A minibinder against an RNA 2',3'-cyclic phosphodiesterase, one edit at a time

The target is RNA 2',3'-cyclic phosphodiesterase from Paenibacillaceae, an enzyme that acts on cyclic phosphates in RNA; the sequence shown may be one domain of it. The binder is a 92-residue minibinder. Every structure and every change in binding below is computed, not measured.

Target sequence: MELFVAIDFHARVLNELNQIKNYLTKHDNMGIFEPTENYHLTLLYLNQLDDHQSVIEKLENIKHSRFHLQLNQLGSFENADGNVLWINVKNELEALDELQQKIKQELASLYVPSDHSSFYPHITLSYGHKIGKATEEVFLACKINEVVIRILNFHLYEVLNTGKGKRFKKMATFMLEPNPKGG

The site on the target combines strands, helices and a loop. The strand residues include N72, Q73, L74, G75, S76, F77, E78, W86, N88 and K90. Helices add L93, E94, D97, E136, F139 and L140, and a loop brings S118, F119, Y120 and P121. It is a mixed surface: greasy and aromatic patches lie among acidic residues, with a lysine, K90, near one side.

Starting design: MPKIKLFGKMEFYAEDLGFRLRRLAREVAPEDRPYVERVLEALARAASRSREAFVREMTAALEREIALSPPGSLAARGLQDLLDSLRRTFGV

In the starting model, two parts of the binder do most of the work. Strand 1 (K3 to F7) lines up with a target strand through backbone hydrogen bonds to L74, S76 and E78. Helix 1 lays F19 against L93, D97 and P121, and places the arginines R22, R23 and R26 near the acidic E94 and D97. Each candidate below is compared with the baseline, meaning the best design so far, which at first is this one.

1. What does P2Q do? P2 sits in the loop before strand 1 of the binder and rests against the target's F77. The edit trades a rigid, nonpolar residue for a flexible, polar one.
Result: the predicted effect is neutral, and the baseline stays as it is. Q2 still lies against F77, so the contact survives the swap, which probably explains why so little changes.

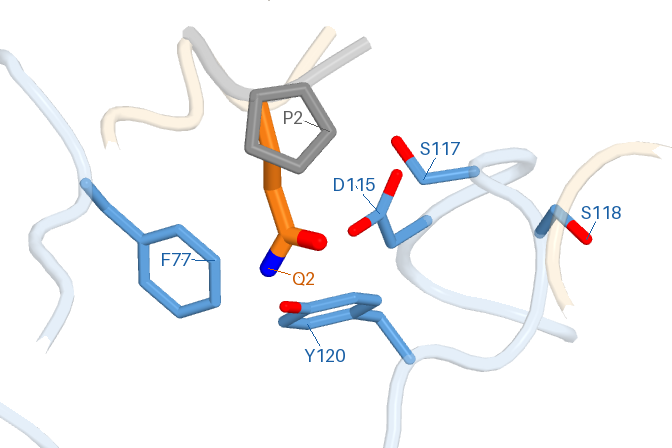
Close-up of P2Q beside target residues F77, S118 and Y120, with the old side chain in gray, the new one in orange and the target in blue. Throughout, dashed lines are the polar contacts of just the one model drawn; a bond that most other predictions lack is treated as absent in the text.

2. Can strand 1 take greasier side chains, with K3F+I4L? K3 pairs its backbone with the target's E78 and lies against that residue, while I4 nestles among F77, W86 and Y120.
Result: the candidate is predicted to weaken binding, so the baseline is kept. The binder settles in a different pose, where F3 meets S76, I131, F139 and L140, and L4 touches Q73 and W86. One likely factor is the loss of lysine's positive charge beside the acidic E78, though the two edits cannot be separated.

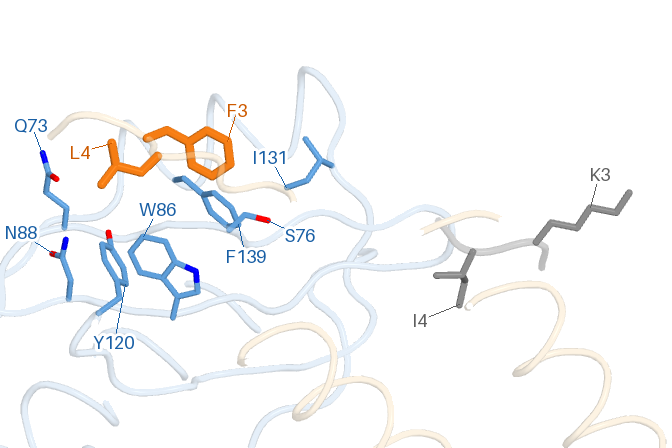
Close-up of K3F and I4L, with the old binder laid onto the new pose, near target residues S76, W86, Y120, I131 and F139.

3. Does one extra carbon matter at position 16? D16, on helix 1, hydrogen-bonds to the target's N88 and Y120 and also lies against Y120. The edit D16E keeps the negative charge but lengthens the side chain.
Result: the predicted effect is strongly negative, and the baseline is unchanged. The model finds no placement it can trust, so there are no new contacts to read. Since the charge is the same, the added length is the likely problem.

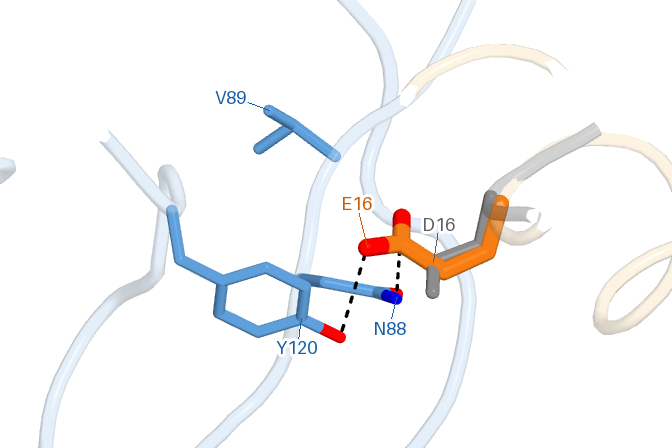
Close-up of D16E near target residues N88, V89 and Y120.

4. What if P2Q returns alongside a larger aromatic, as P2Q+F19W? P2 rests on F77, and F19, on helix 1, packs against the target's L93, D97 and P121.
Result: this candidate is predicted to strengthen binding and becomes the new baseline, carrying both edits. W19 covers the same three residues that F19 did. Nearby, R23 gives up a hydrogen bond to Q100 but now lies against D97, and R88 reaches E78. Because P2Q alone is neutral, the gain points to F19W, probably through tryptophan's larger aromatic surface.

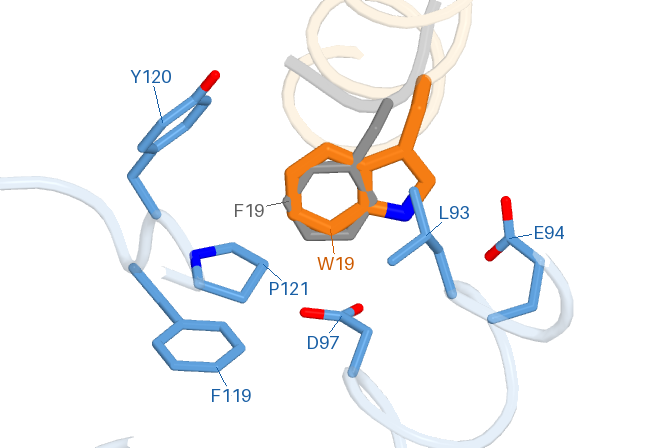
Close-up of F19W near target residues L93, E94, D97, F119, Y120 and P121.

5. Can two phenylalanines be trimmed, as F7I+F12T? F7, on strand 1, bonds through its backbone to L74 and packs against L74, G75, E136 and F139. F12, at the start of helix 1, only grazes N72, Q73 and K90.
Result: the pair is predicted to diminish binding, and the baseline holds. I7 keeps the backbone bond and touches L140, but no longer meets E136; T12 rests on Q73. Losing the broad aromatic ring at position 7 may be part of the cost, but the pair leaves the blame shared.

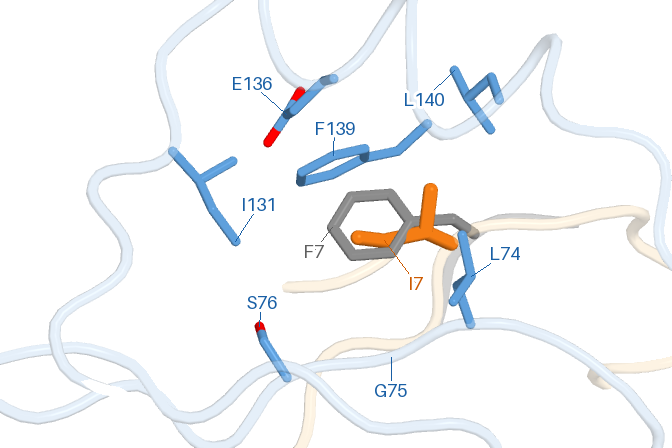
Close-up of F7I near target residues L74, G75, E136, F139 and L140.

6. Does D16E fare differently in the newer baseline, joined by a slimmer residue, as I4V+D16E? I4 fits among F77, W86 and Y120, while D16 hydrogen-bonds to Y120 and lies against it.
Result: the predicted effect is negative, and neither edit is kept. V4 touches the same three residues, and E16 keeps its hydrogen bond to Y120. The listed contacts therefore do not explain the loss, nor show which edit causes it.

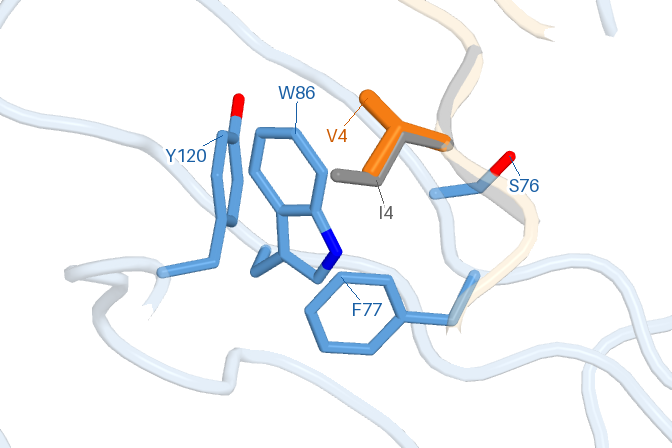
Close-up of I4V near target residues S76, F77, W86 and Y120.

7. What follows from making one helix position polar and another greasy, as F12N+R20I? F12 has only slight contact with N72, Q73 and K90. R20, further along helix 1, lies against Y120.
Result: binding is predicted to stay about the same, so the baseline does not move. N12 hydrogen-bonds to the target's N72 and E146, I20 still covers Y120, and R23 gains a hydrogen bond to the backbone of F119. These additions bring no predicted benefit; a gain from one edit could be hiding a loss from the other.

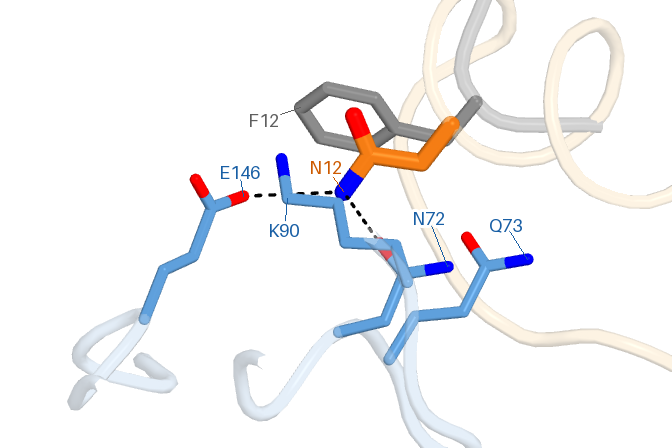
Close-up of F12N near target residues N72, Q73, K90 and E146.

8. Can strand 1 do without its first lysine, in K3V+Y13Q? K3 pairs by backbone with E78 and packs against it, and Y13, on helix 1, just brushes Q73.
Result: the candidate is predicted to weaken binding by a wide margin, and the baseline remains. No reliable pose emerges, so the new contacts are unknown. Valine cannot offer the positive charge that suits E78, which is a plausible cause, but Y13Q may contribute.

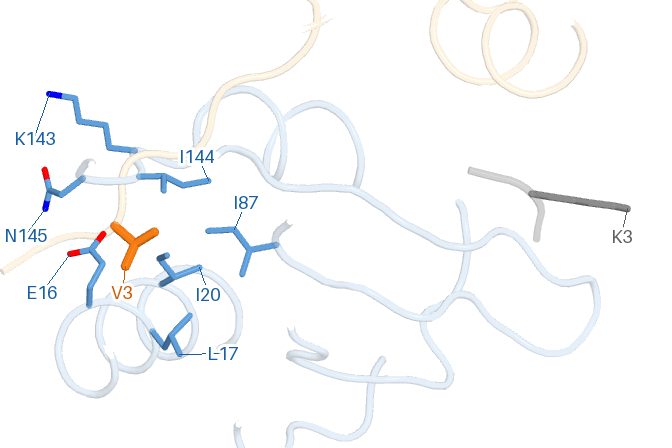
Close-up of K3V, with the variant laid onto the earlier design's pose, near target residues E16, L17, I20, I87 and K143.

9. How do smaller side chains serve helix 1, in W19L+R26H? W19 packs against L93, D97 and P121, and R26 forms salt bridges with E94 and D97.
Result: the predicted effect is heavily negative, and both edits are dropped. The model offers no dependable pose. Leucine lacks tryptophan's aromatic surface, and histidine is a weaker source of positive charge than arginine, so either change could hurt.

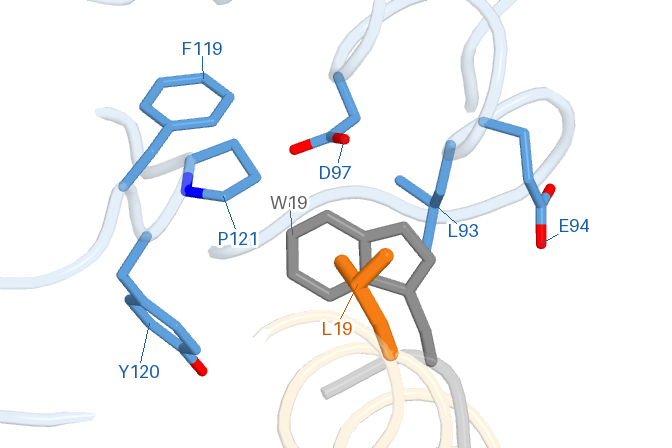
Close-up of W19L near target residues L93, E94, D97, F119, Y120 and P121.

10. What does M1F+F7V do at the two ends of this segment? M1, in the leading loop, barely meets S117. F7 holds L74 by its backbone and packs against L74, G75, E136 and F139.
Result: the pair is predicted to diminish binding greatly, leaving the baseline in place. Again there is no trustworthy pose. Valine is much smaller than phenylalanine and has no ring, which may leave the space around F139 poorly filled, although M1F is not ruled out.

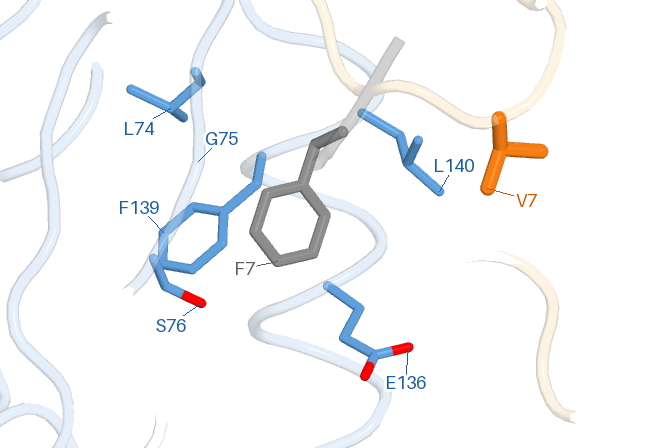
Close-up of F7V, with the variant laid onto the earlier design's pose, near target residues L74, G75, E136, F139 and L140.

11. Is there room for an aromatic at position 4, with I4F+G8S? I4 sits among the target's F77, W86 and Y120, and G8, in the loop after strand 1, grazes Q73 and L140.
Result: a large loss of binding is predicted, and the baseline stands. The pose cannot be relied on. Phenylalanine may be too bulky for the place isoleucine fills, but the added side chain at glycine could be at fault instead.

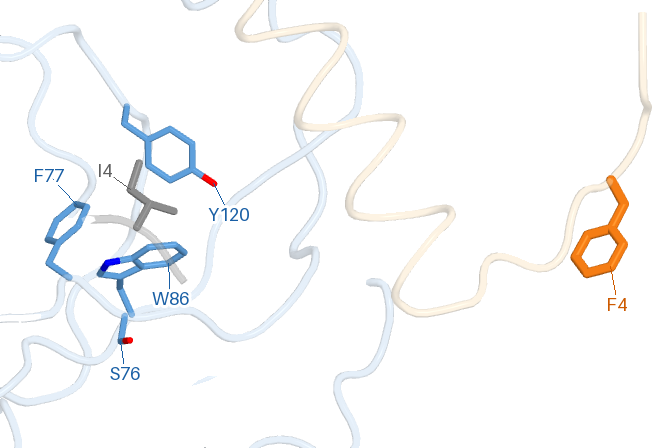
Close-up of I4F, with the variant laid onto the earlier design's pose, near target residues S76, F77, W86 and Y120.

12. Can an aromatic ring replace a charge, as R26Y? R26, on helix 1, makes salt bridges with the target's E94 and D97.
Result: the single edit is predicted to weaken binding, so R26 stays. Y26 finds no lasting contact with the target, and R23 no longer packs against D97. The likely reason is the loss of a positive charge facing two acidic residues.

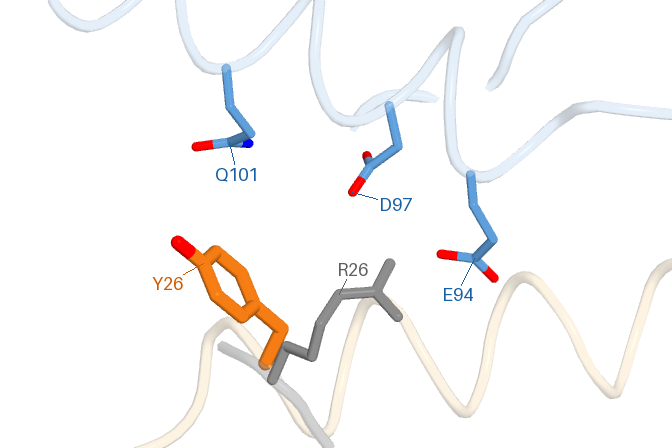
Close-up of R26Y near target residues E94, D97 and Q101.

13. What comes of two edits with little or no contact, Y13F+A53E? Y13 only skims Q73, and A53, on helix 3, has no steady contact with the target.
Result: the candidate is predicted to boost binding, and both edits join the baseline. Yet F13 still only skims Q73, and E53 stays clear of the target. The contacts do not account for the gain, and nothing here divides it between the two.

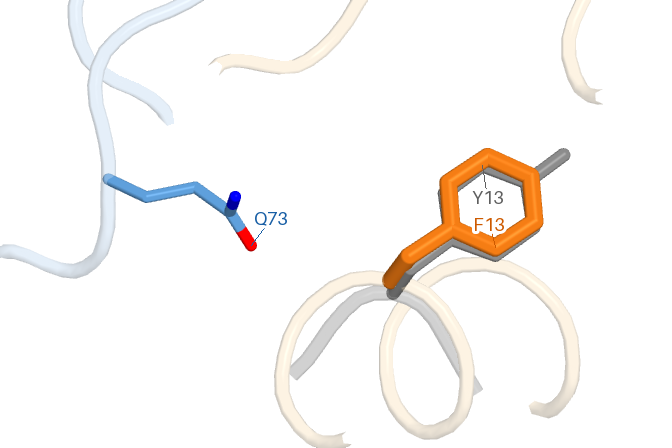
Close-up of Y13F near target residue Q73.

14. Will other nonpolar side chains do, in L6M+W19V? L6, on strand 1, packs against Q73 and W86, while W19 lies against L93 and P121.
Result: the predicted effect is severely negative, and the baseline is untouched. There is no credible pose to inspect. Valine gives up most of tryptophan's surface, a likely cause, but L6M is never tested alone here.

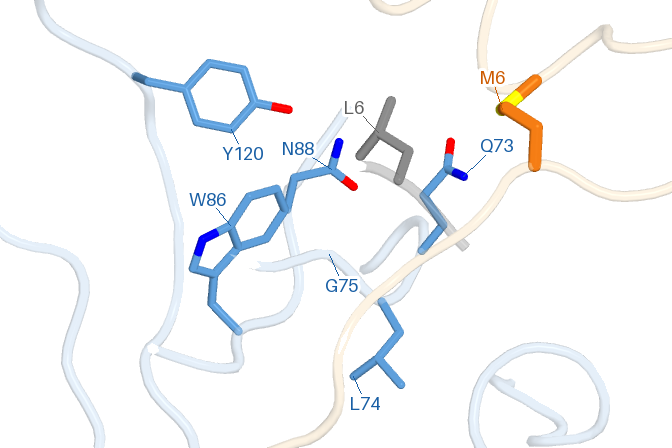
Close-up of L6M, with the variant laid onto the earlier design's pose, near target residues Q73, L74, W86 and Y120.

15. What does a negative charge do at position 12? In the baseline, F12 rests against the target's Q73, close to N72 and K90. The edit is F12D.
Result: it is predicted to strengthen binding, and F12D enters the baseline. D12 makes only light contact with N72 and Q73, less than F12 had. The benefit may come from placing a negative charge in the neighborhood of the positive K90, rather than from packing.

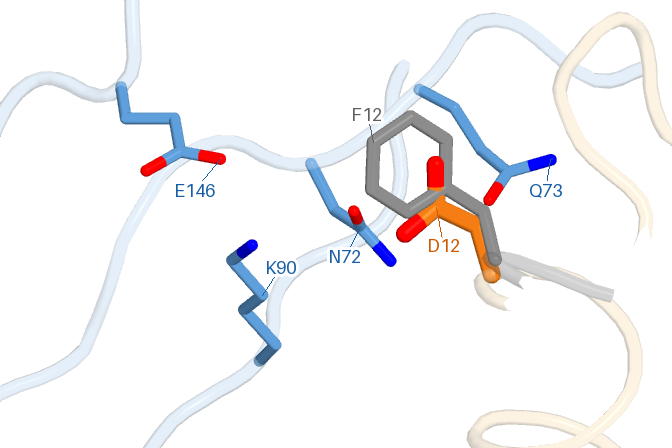
Close-up of F12D near target residues N72, Q73, K90 and E146.

16. Does E15 matter, given how little it touches? It sits on helix 1 and only grazes K90. The edit E15V removes its charge.
Result: binding is predicted to fall sharply, and the edit is rejected. V15 grazes K90 just as lightly, while R88 loses its contact with E78. The loss of a negative charge beside the lysine is the likeliest reason.

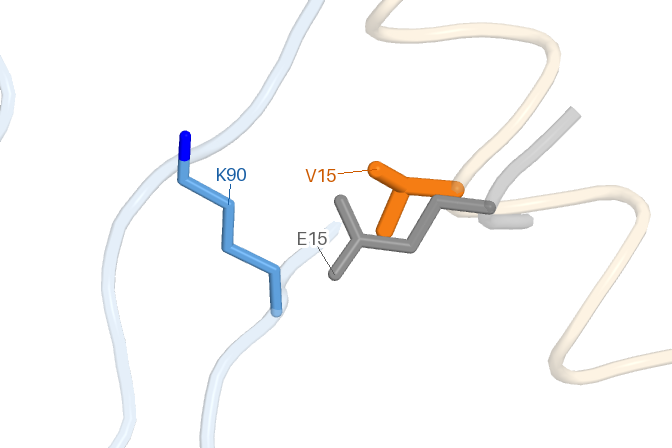
Close-up of E15V near target residue K90.

17. Can two polar residues turn greasy, as Q2L+D16M? Q2 lies against F77, and D16 hydrogen-bonds to N88 and Y120 while resting on Y120.
Result: the pair is predicted to weaken binding, and the baseline is retained. L2 covers F77 and S118, M16 still lies on Y120, and W19 now touches Y120 too. However, R22 and R26 lose their salt bridges with E94. Methionine also cannot replace aspartate's charged hydrogen bonds, so more greasy contact seems not to compensate.

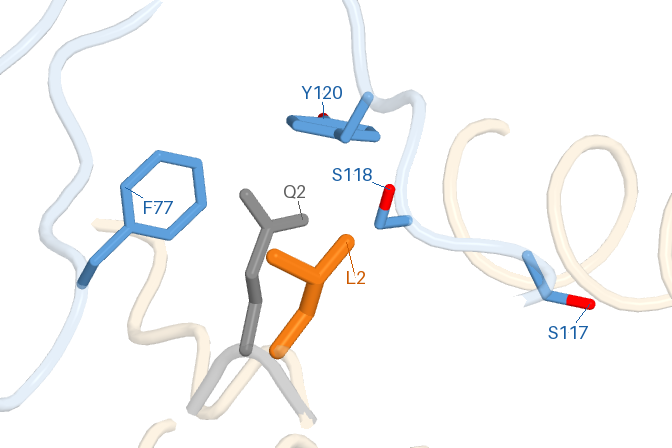
Close-up of Q2L near target residues F77, S117, S118 and Y120.

The best design is therefore the baseline from candidate 15, carrying P2Q, F12D, Y13F, F19W and A53E. It is predicted to bind far more strongly than the starting design, with a confidently modelled interface.

Final design: MQKIKLFGKMEDFAEDLGWRLRRLAREVAPEDRPYVERVLEALARAASRSREEFVREMTAALEREIALSPPGSLAARGLQDLLDSLRRTFGV

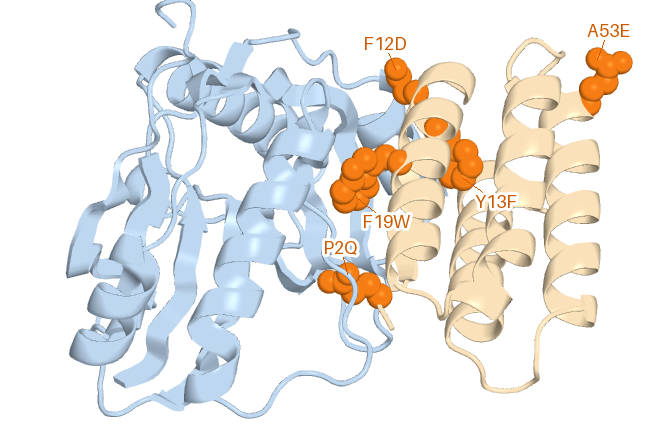
The whole final complex, with the target in pale blue, the binder in pale orange and the side chains that differ from the start as orange spheres.

What does this target want from a binder? The predictions favor a strand 1 that keeps its backbone pairing with L74, S76 and E78. Within it, position 3 appears to want lysine, facing E78, and position 7 a full phenylalanine against L74, F139 and L140. Position 4 is best left as isoleucine among F77, W86 and Y120, since valine, leucine and phenylalanine all come with losses. Every replacement at these three positions was tried with a partner edit, so these lessons remain tentative.

On helix 1, position 19 favors a large aromatic against L93 and P121, with tryptophan ahead of phenylalanine; leucine and valine appear only in losing pairs. Position 16 favors aspartate, short and charged, near N88 and Y120: glutamate alone is predicted to be much worse. Position 26 favors arginine facing E94 and D97, as the single tyrosine edit shows. Near K90, negative charge looks useful, supported by separate edits at positions 12 and 15.

Position 2 is forgiving, at least between proline and glutamine. What to avoid is stripping charge from residues that face an opposite charge, shrinking the large aromatics, and assuming that extra contacts mean better predicted binding. The gain from Y13F+A53E is a reminder that some predicted effects have no visible cause at the interface.